# Designing a Minibinder for a Phage Tail Assembly Chaperone-like Protein

The target is a phage tail assembly chaperone-like domain-containing protein from Vibrionaceae, possibly just one domain of it.

Target sequence: MMEQNFNYGRPESEIIRDIEWESIRTQRDARLKATDFVIIQSQETGQIIPEKWKIYRQSLRDIPQTYDNPDDIVWPTKPTI

The site is a long, mostly helical surface running from an N-terminal loop across a patch of isoleucines to a more polar, lysine-bearing rim. A 78-residue minibinder lays its second and third helices along it.

Starting binder: DDILDELERAIRRLPPGEKKRRARKYLRIIRIFDRLIRIVAEIIEEEGNEDDELIQRLQALIEEEEALIKELIEELKQ

Folding the sequences together gives this model.
Amino acid sequence: MMEQNFNYGRPESEIIRDIEWESIRTQRDARLKATDFVIIQSQETGQIIPEKWKIYRQSLRDIPQTYDNPDDIVWPTKPTI
Amino acid sequence: DDILDELERAIRRLPPGEKKRRARKYLRIIRIFDRLIRIVAEIIEEEGNEDDELIQRLQALIEEEEALIKELIEELKQ
């Protein structure tokens, strides 16, 4: 969630958790957007997207559903070109 | 981070009570923002991604940290 809607009457742990997940989602999206060149190359050349890039992108999209605790996150390894 | 250290010192001088407790809460939250802003900025730079949406999201985090710092300063002025 992009909004910073702080209710300072909330428990501190809830506020921190929301900030941490906003950070994680932004980090995830930065990594996803960096793979856009693969999508563009596929469109321009007519070649299918390599499976390693599909797996990487899906792993990134799944981060919020895979982990309950941001401290446990293991970021997937970016494929080589 | 000179400003955050100055704020911490000012908070330490407060007498025990609700004001000191609130100020400590604000400062802990501010330090979390500060750390996470640096991480996000580093990843955006490392990925070479100058996407407008990502920059706006980083700016929103920075603006929220700045708003909290202003709130803490106002709390300490009372």

All structures and binding outcomes here come from computation, and none from measurement. Each variant is made from the incumbent, the best design so far, and compared with it. Mutations are always in the binder.

## The rim and the binder's loop

Problem: What does E47F, at the end of helix 2, do to the design?

Solution: It is expected to help. Glu47 lies against target Arg31 and Ala34 and forms a salt bridge with target Lys78. Phenylalanine gives up that charge pair and rests on target Ala34, Thr35 and Lys78, suggesting that covering their nonpolar parts is worth more. The binder also shifts, and its Lys25 loses two hydrogen bonds to the target backbone. E47F is carried forward.

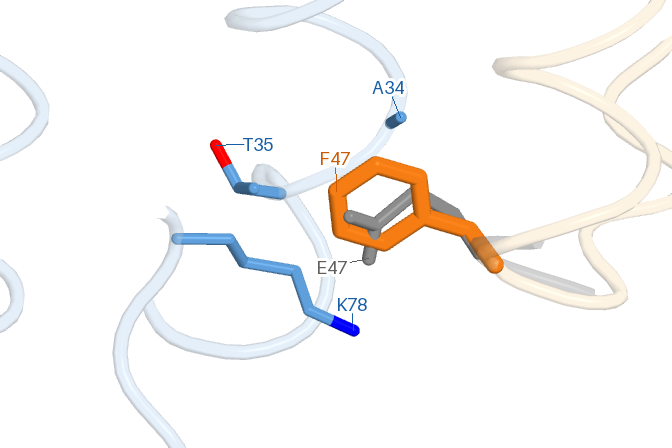
E47F beside target Ala34, Thr35 and Lys78, with the old binder laid onto the new pose, the old side chain gray, the new one orange and target residues blue. Here and below, any dashes link polar atoms that lie close in one sampled model; a bond that most other predictions lack is treated as absent in the text.

Problem: How does the loop between helices 2 and 3 respond to N49P+D51S?

Solution: This variant scores far below the incumbent. Asn49 hydrogen-bonds to the backbone of target Ala34, and Asp51 pairs with target Lys33. Proline cannot donate a hydrogen bond and serine has no charge, so either could be responsible, but there is no reliable pose to inspect.

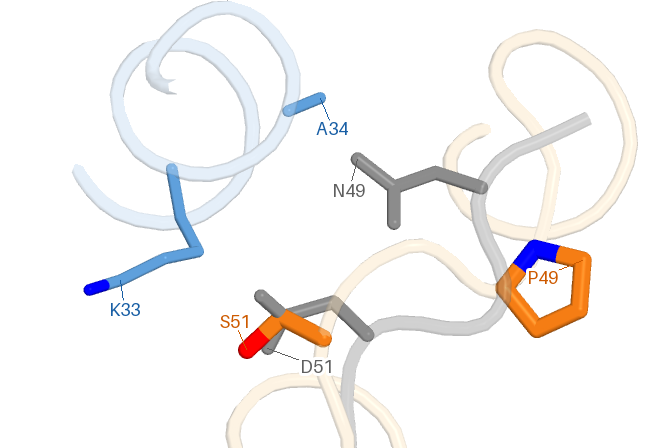
N49P+D51S with target Lys33 and Ala34.

## The isoleucine patch and its flanks

Problem: What follows from Y26I+I32A+L61S, spread over both helices?

Solution: The combination is expected to hurt badly. Ile32 sits on target Ile19, while alanine meets both Ile16 and Ile19 in a shifted pose. Position 26 has no lasting contact either way, and Ser61 loses leucine's faint touch on target Thr26. Three smaller side chains may leave too little hydrophobic bulk.

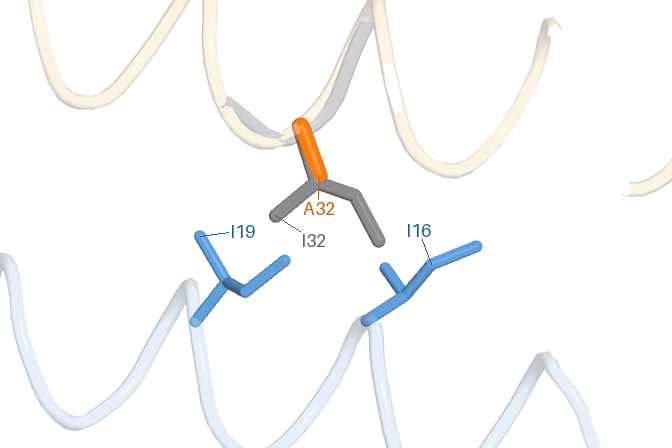
I32A with target Ile16 and Ile19, the old binder laid onto the new pose.

Problem: Where does F33Y+L68M, one mutation in each helix, land?

Solution: It scores above the incumbent and replaces it. Phe33 grazes target Ile19, and tyrosine also brushes target Glu22, a polar neighbor that may suit its hydroxyl. Flexible Met68 reaches target Met2, where leucine has no regular partner. Binder Ile29 also gains target Met2, and Phe47 gains target Trp53. Neither mutation can claim the credit alone.

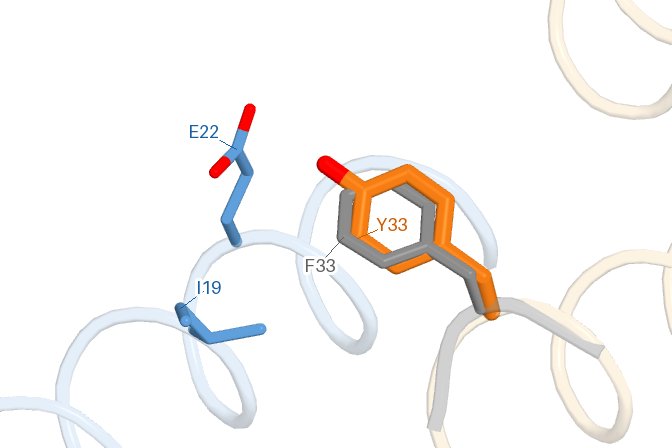
F33Y near target Ile19 and Glu22.

Problem: What happens with I32V+L61Y, which shrinks one side chain and enlarges another?

Solution: The pair scores far below the incumbent. Val32 touches target Ile16 as well as Ile19, while the larger Tyr61 only skims target Glu22 and Thr26. The binder moves and its Leu36 leaves target Thr26 and Gln27, perhaps a sign of poorer seating.

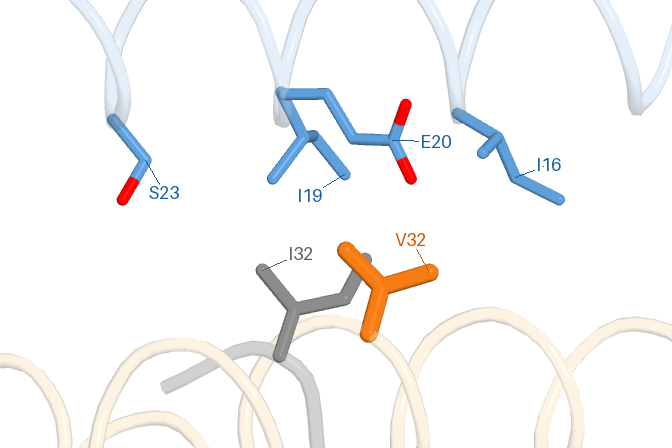
I32V among target Ile16, Ile19, Glu20 and Ser23.

Problem: And what about I32V alone?

Solution: It is expected to hurt greatly. Valine is one carbon short of the isoleucine resting on target Ile19, yet the binder can no longer be placed with confidence. In this incumbent, that extra reach appears to matter.

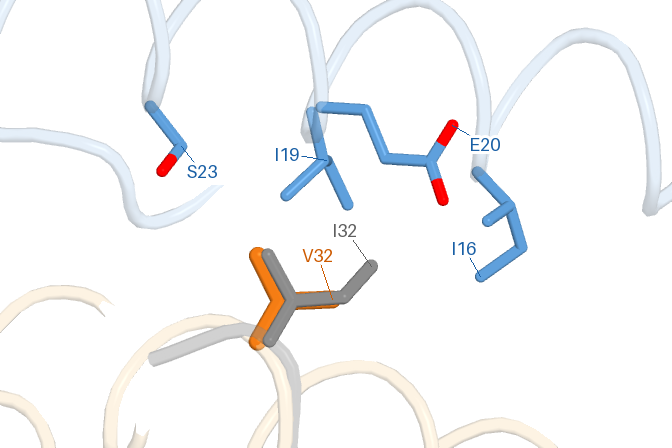
I32V by itself, with target Ile16, Ile19, Glu20 and Ser23.

Problem: What is the effect of K25E+R28K, early in helix 2?

Solution: The variant scores about level with the incumbent, which stays. Lys25 lies against target Phe6 and Glu12; glutamate keeps only Glu12, bringing like charges together. Lys28 takes over arginine's contact with target Ile16. The contacts do not explain why the repulsion costs so little.

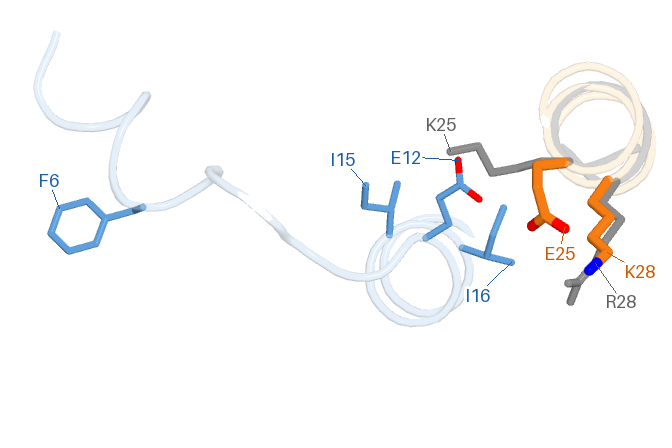
K25E+R28K with target Phe6, Glu12, Ile15 and Ile16.

Problem: How does I39F, farther along helix 2, fare?

Solution: It scores far below the incumbent. Ile39 leans on target Gln27, and with phenylalanine no dependable pose emerges. A rigid ring may be too bulky here, even though one suits position 47.

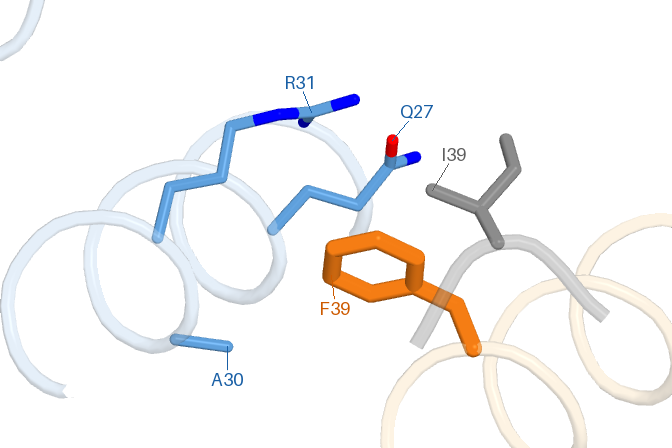
I39F with target Gln27, Ala30 and Arg31.

Problem: What does the polar substitution I32T bring?

Solution: It is expected to hurt a great deal. Threonine keeps the contact with target Ile19, but the pose shifts and binder Ile29 trades target Met2 and Ile19 for Ile15. A shorter side chain bearing a hydroxyl probably matches this oily patch poorly.

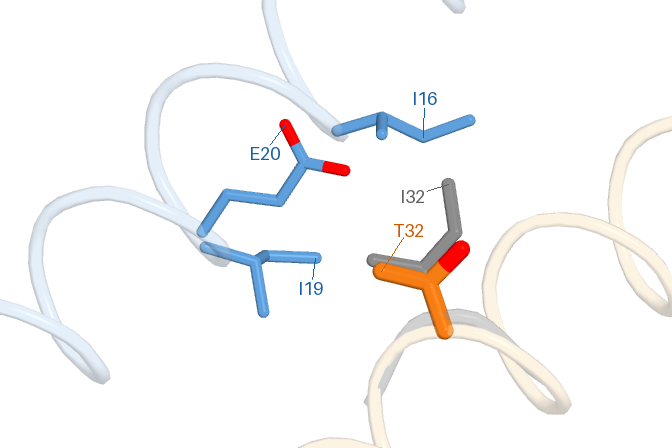
I32T with target Ile16, Ile19 and Glu20, the old binder laid onto the new pose.

## The ends and the middle of the interface

Problem: What comes of D51A+M68L, in the loop and helix 3?

Solution: Together they score far below the incumbent. Alanine loses Asp51's contact with target Lys33 and removes a complementary charge. Leu68 touches target Gln4 where methionine meets Met2, and Phe47 loses target Trp53. The cost could arise at either end.

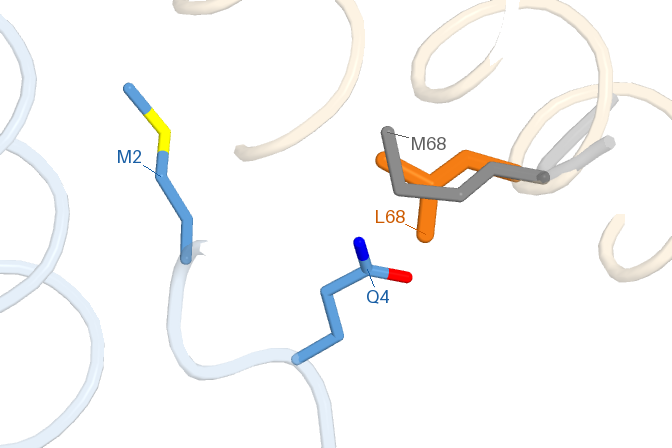
M68L with target Met2 and Gln4.

Problem: How does Y26R+I37V+L61Y, across both helices, compare?

Solution: These mutations are expected to hurt severely. In the incumbent, Tyr26 only grazes target Met2, Leu61 grazes target Thr26, and Ile37 has no consistent target partner. The variant has no trustworthy pose, which such light contacts do not explain; the binder's own packing may be disturbed.

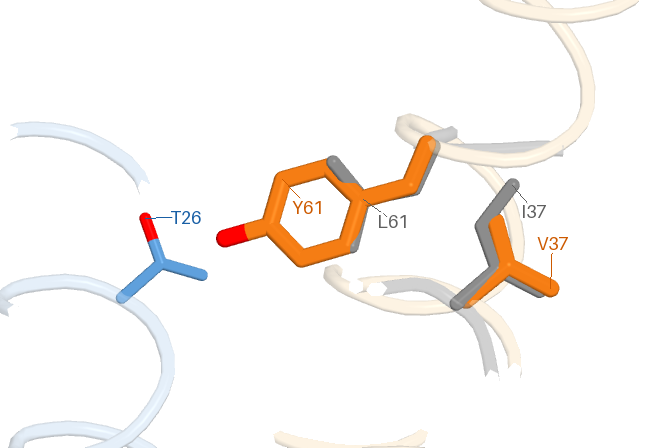
I37V+L61Y with target Thr26, the variant laid onto the earlier design's pose.

Problem: What does V40E do in the middle of the binding face?

Solution: It scores far below the incumbent. Val40 lightly touches target Ala30, whereas glutamate hydrogen-bonds to target Ser23. The binder shifts, and its Ile29 and Ile32 both leave target Ile19. A hydrogen bond probably cannot repay the cost of partly burying a charge.

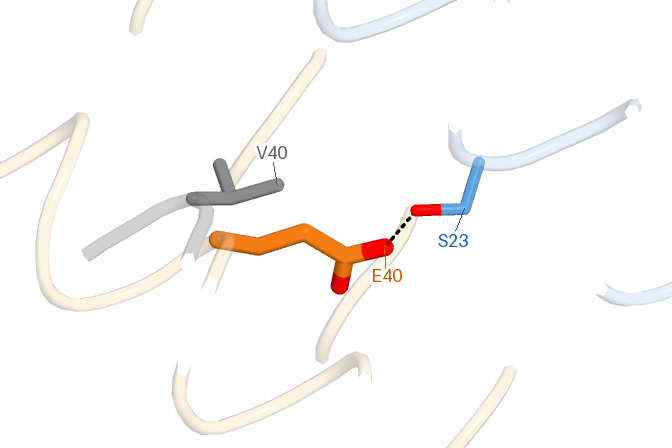
V40E with target Ser23, the old binder laid onto the new pose.

Problem: What should we expect from I32V+I43T+E64Q, spanning helices 2 and 3?

Solution: The trio is expected to help, and it becomes the incumbent. In a shifted pose, position 32 moves from target Ile19 to Ile16, and position 43 from target Ala30 and Arg31 to Gln27, a plausible neighbor for polar threonine. Gln64 gives up glutamate's backbone hydrogen bond and packing with target Met1. Binder Ile29 now meets target Glu12 and Ile15, while Tyr33 settles on target Ile19.

Since I32V alone is strongly disfavored, one or both companions apparently support a pose that accommodates valine. A mutation's value depends on the sequence around it.

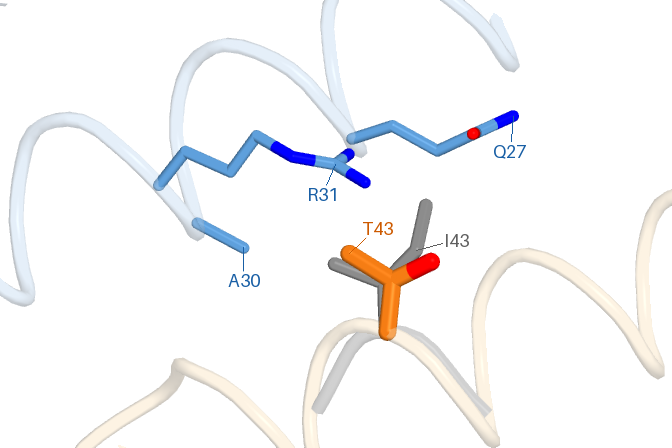
I43T with target Gln27, Ala30 and Arg31, the old binder laid onto the new pose.

## Along the helical face

Problem: What results when V40A+E53G+E71D shortens three side chains?

Solution: The variant scores far below the new incumbent. Val40 now rests on target Ser23 and Thr26, but alanine merely brushes target Gln27. In helix 3, Gly53 loses the salt bridge to target Lys33, and Asp71 loses the contact with target Asn5. Any of these losses could matter, and glycine may also loosen the helix.

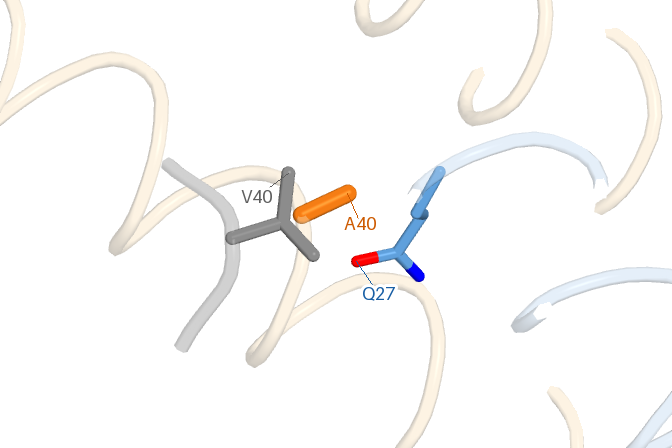
V40A with target Gln27, the old binder laid onto the new pose.

Problem: Where does R22L+Y33V+G48S, in helix 2 and the loop, leave us?

Solution: It is expected to hurt substantially. Leu22 gains target Tyr8, Val33 keeps target Ile19, and Ser48 loses glycine's slight contact with target Ala30. As the binder shifts, its Val40 leaves target Ser23 and Thr26. Losing either the aromatic ring or the loop's flexibility might unseat the helix.

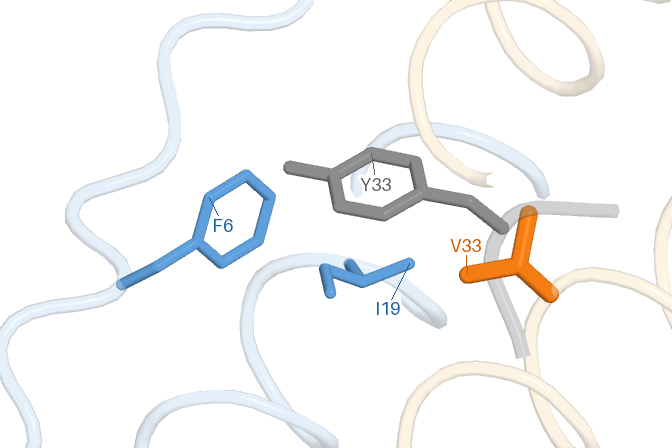
Y33V with target Phe6 and Ile19.

Problem: How does helix 2 take K25S+L36Q?

Solution: This pair scores far below the incumbent. Lys25 hydrogen-bonds to the backbone of target Arg10, while serine bonds to target Glu12 instead. Leu36 spans target Ile19, Glu20 and Ser23, and glutamine keeps only the polar two. Lost hydrophobic packing is a plausible cause, though the mutations are not separated.

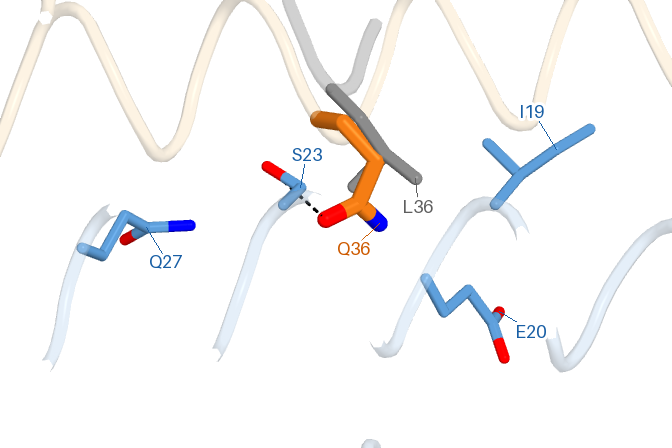
L36Q with target Ile19, Glu20, Ser23 and Gln27.

Problem: What is the outcome of R28Q+F47V+Q64E, involving both helices?

Solution: The set is expected to hurt sharply. Arg28 forms a salt bridge with target Glu12, Phe47 covers target Ala30, Arg31 and Ala34, and Gln64 has no stable partner. No convincing pose is found for the variant, so blaming the lost charge or the lost ring remains an inference.

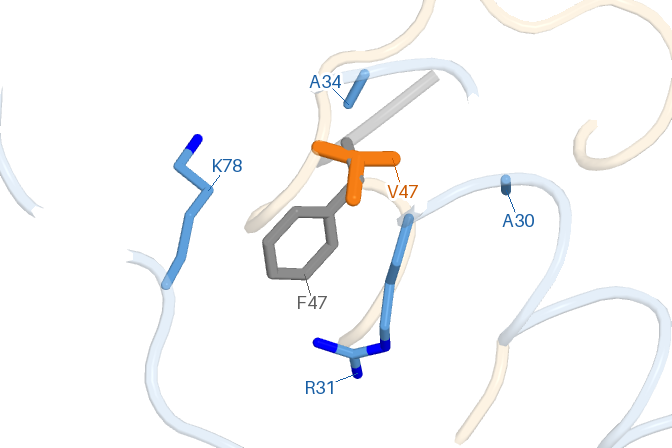
F47V with target Ala30, Arg31, Ala34 and Lys78.

## The whole interface

The best design carries I32V+F33Y+I43T+E47F+E64Q+L68M. It scores far above the start, and its interface is predicted with confidence.

Final binder: DDILDELERAIRRLPPGEKKRRARKYLRIIRVYDRLIRIVAETIEEFGNEDDELIQRLQALIEQEEAMIKELIEELKQ

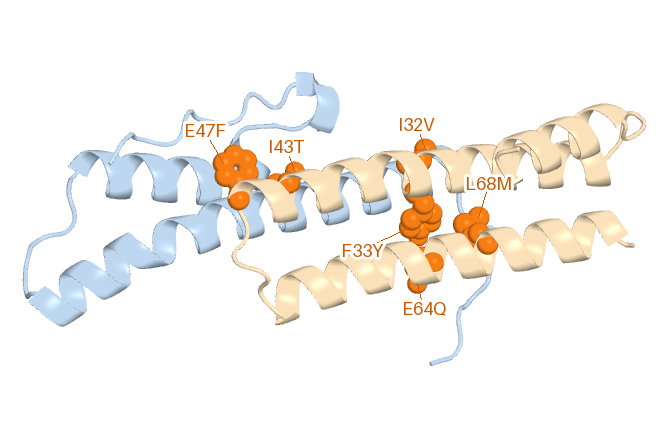
The final complex, with the target pale blue, the binder pale orange and side chains that differ from the start as orange spheres.

What does this target want? The predictions favor a largely hydrophobic stripe on binder helix 2. Ile29, Val32, Tyr33 and Leu36 cover target Ile15, Ile16 and Ile19. Compact, branched Ile39, Val40 and Thr43 meet target Ser23, Thr26 and Gln27. An aromatic ring at position 47 covers the rim around target Ala34, the only gain traced to a single mutation.

Complementary charges flank this stripe in the model, with binder Arg28 facing target Glu12, binder Arg57 facing target Asp29, and binder Asp51 and Glu53 facing target Lys33. On helix 3, Leu54 adds nonpolar packing around target Ala30, and Met68 does so at target Phe6.

The predictions disfavor phenylalanine at 39, glutamate at 40 and shrinking Ile32 on its own; valine there is favored only alongside I43T+E64Q. With less certainty, because the mutations come in groups, they also argue against making Leu36 polar, removing the rings at 33 and 47, or stripping away the acids that face target Lys33.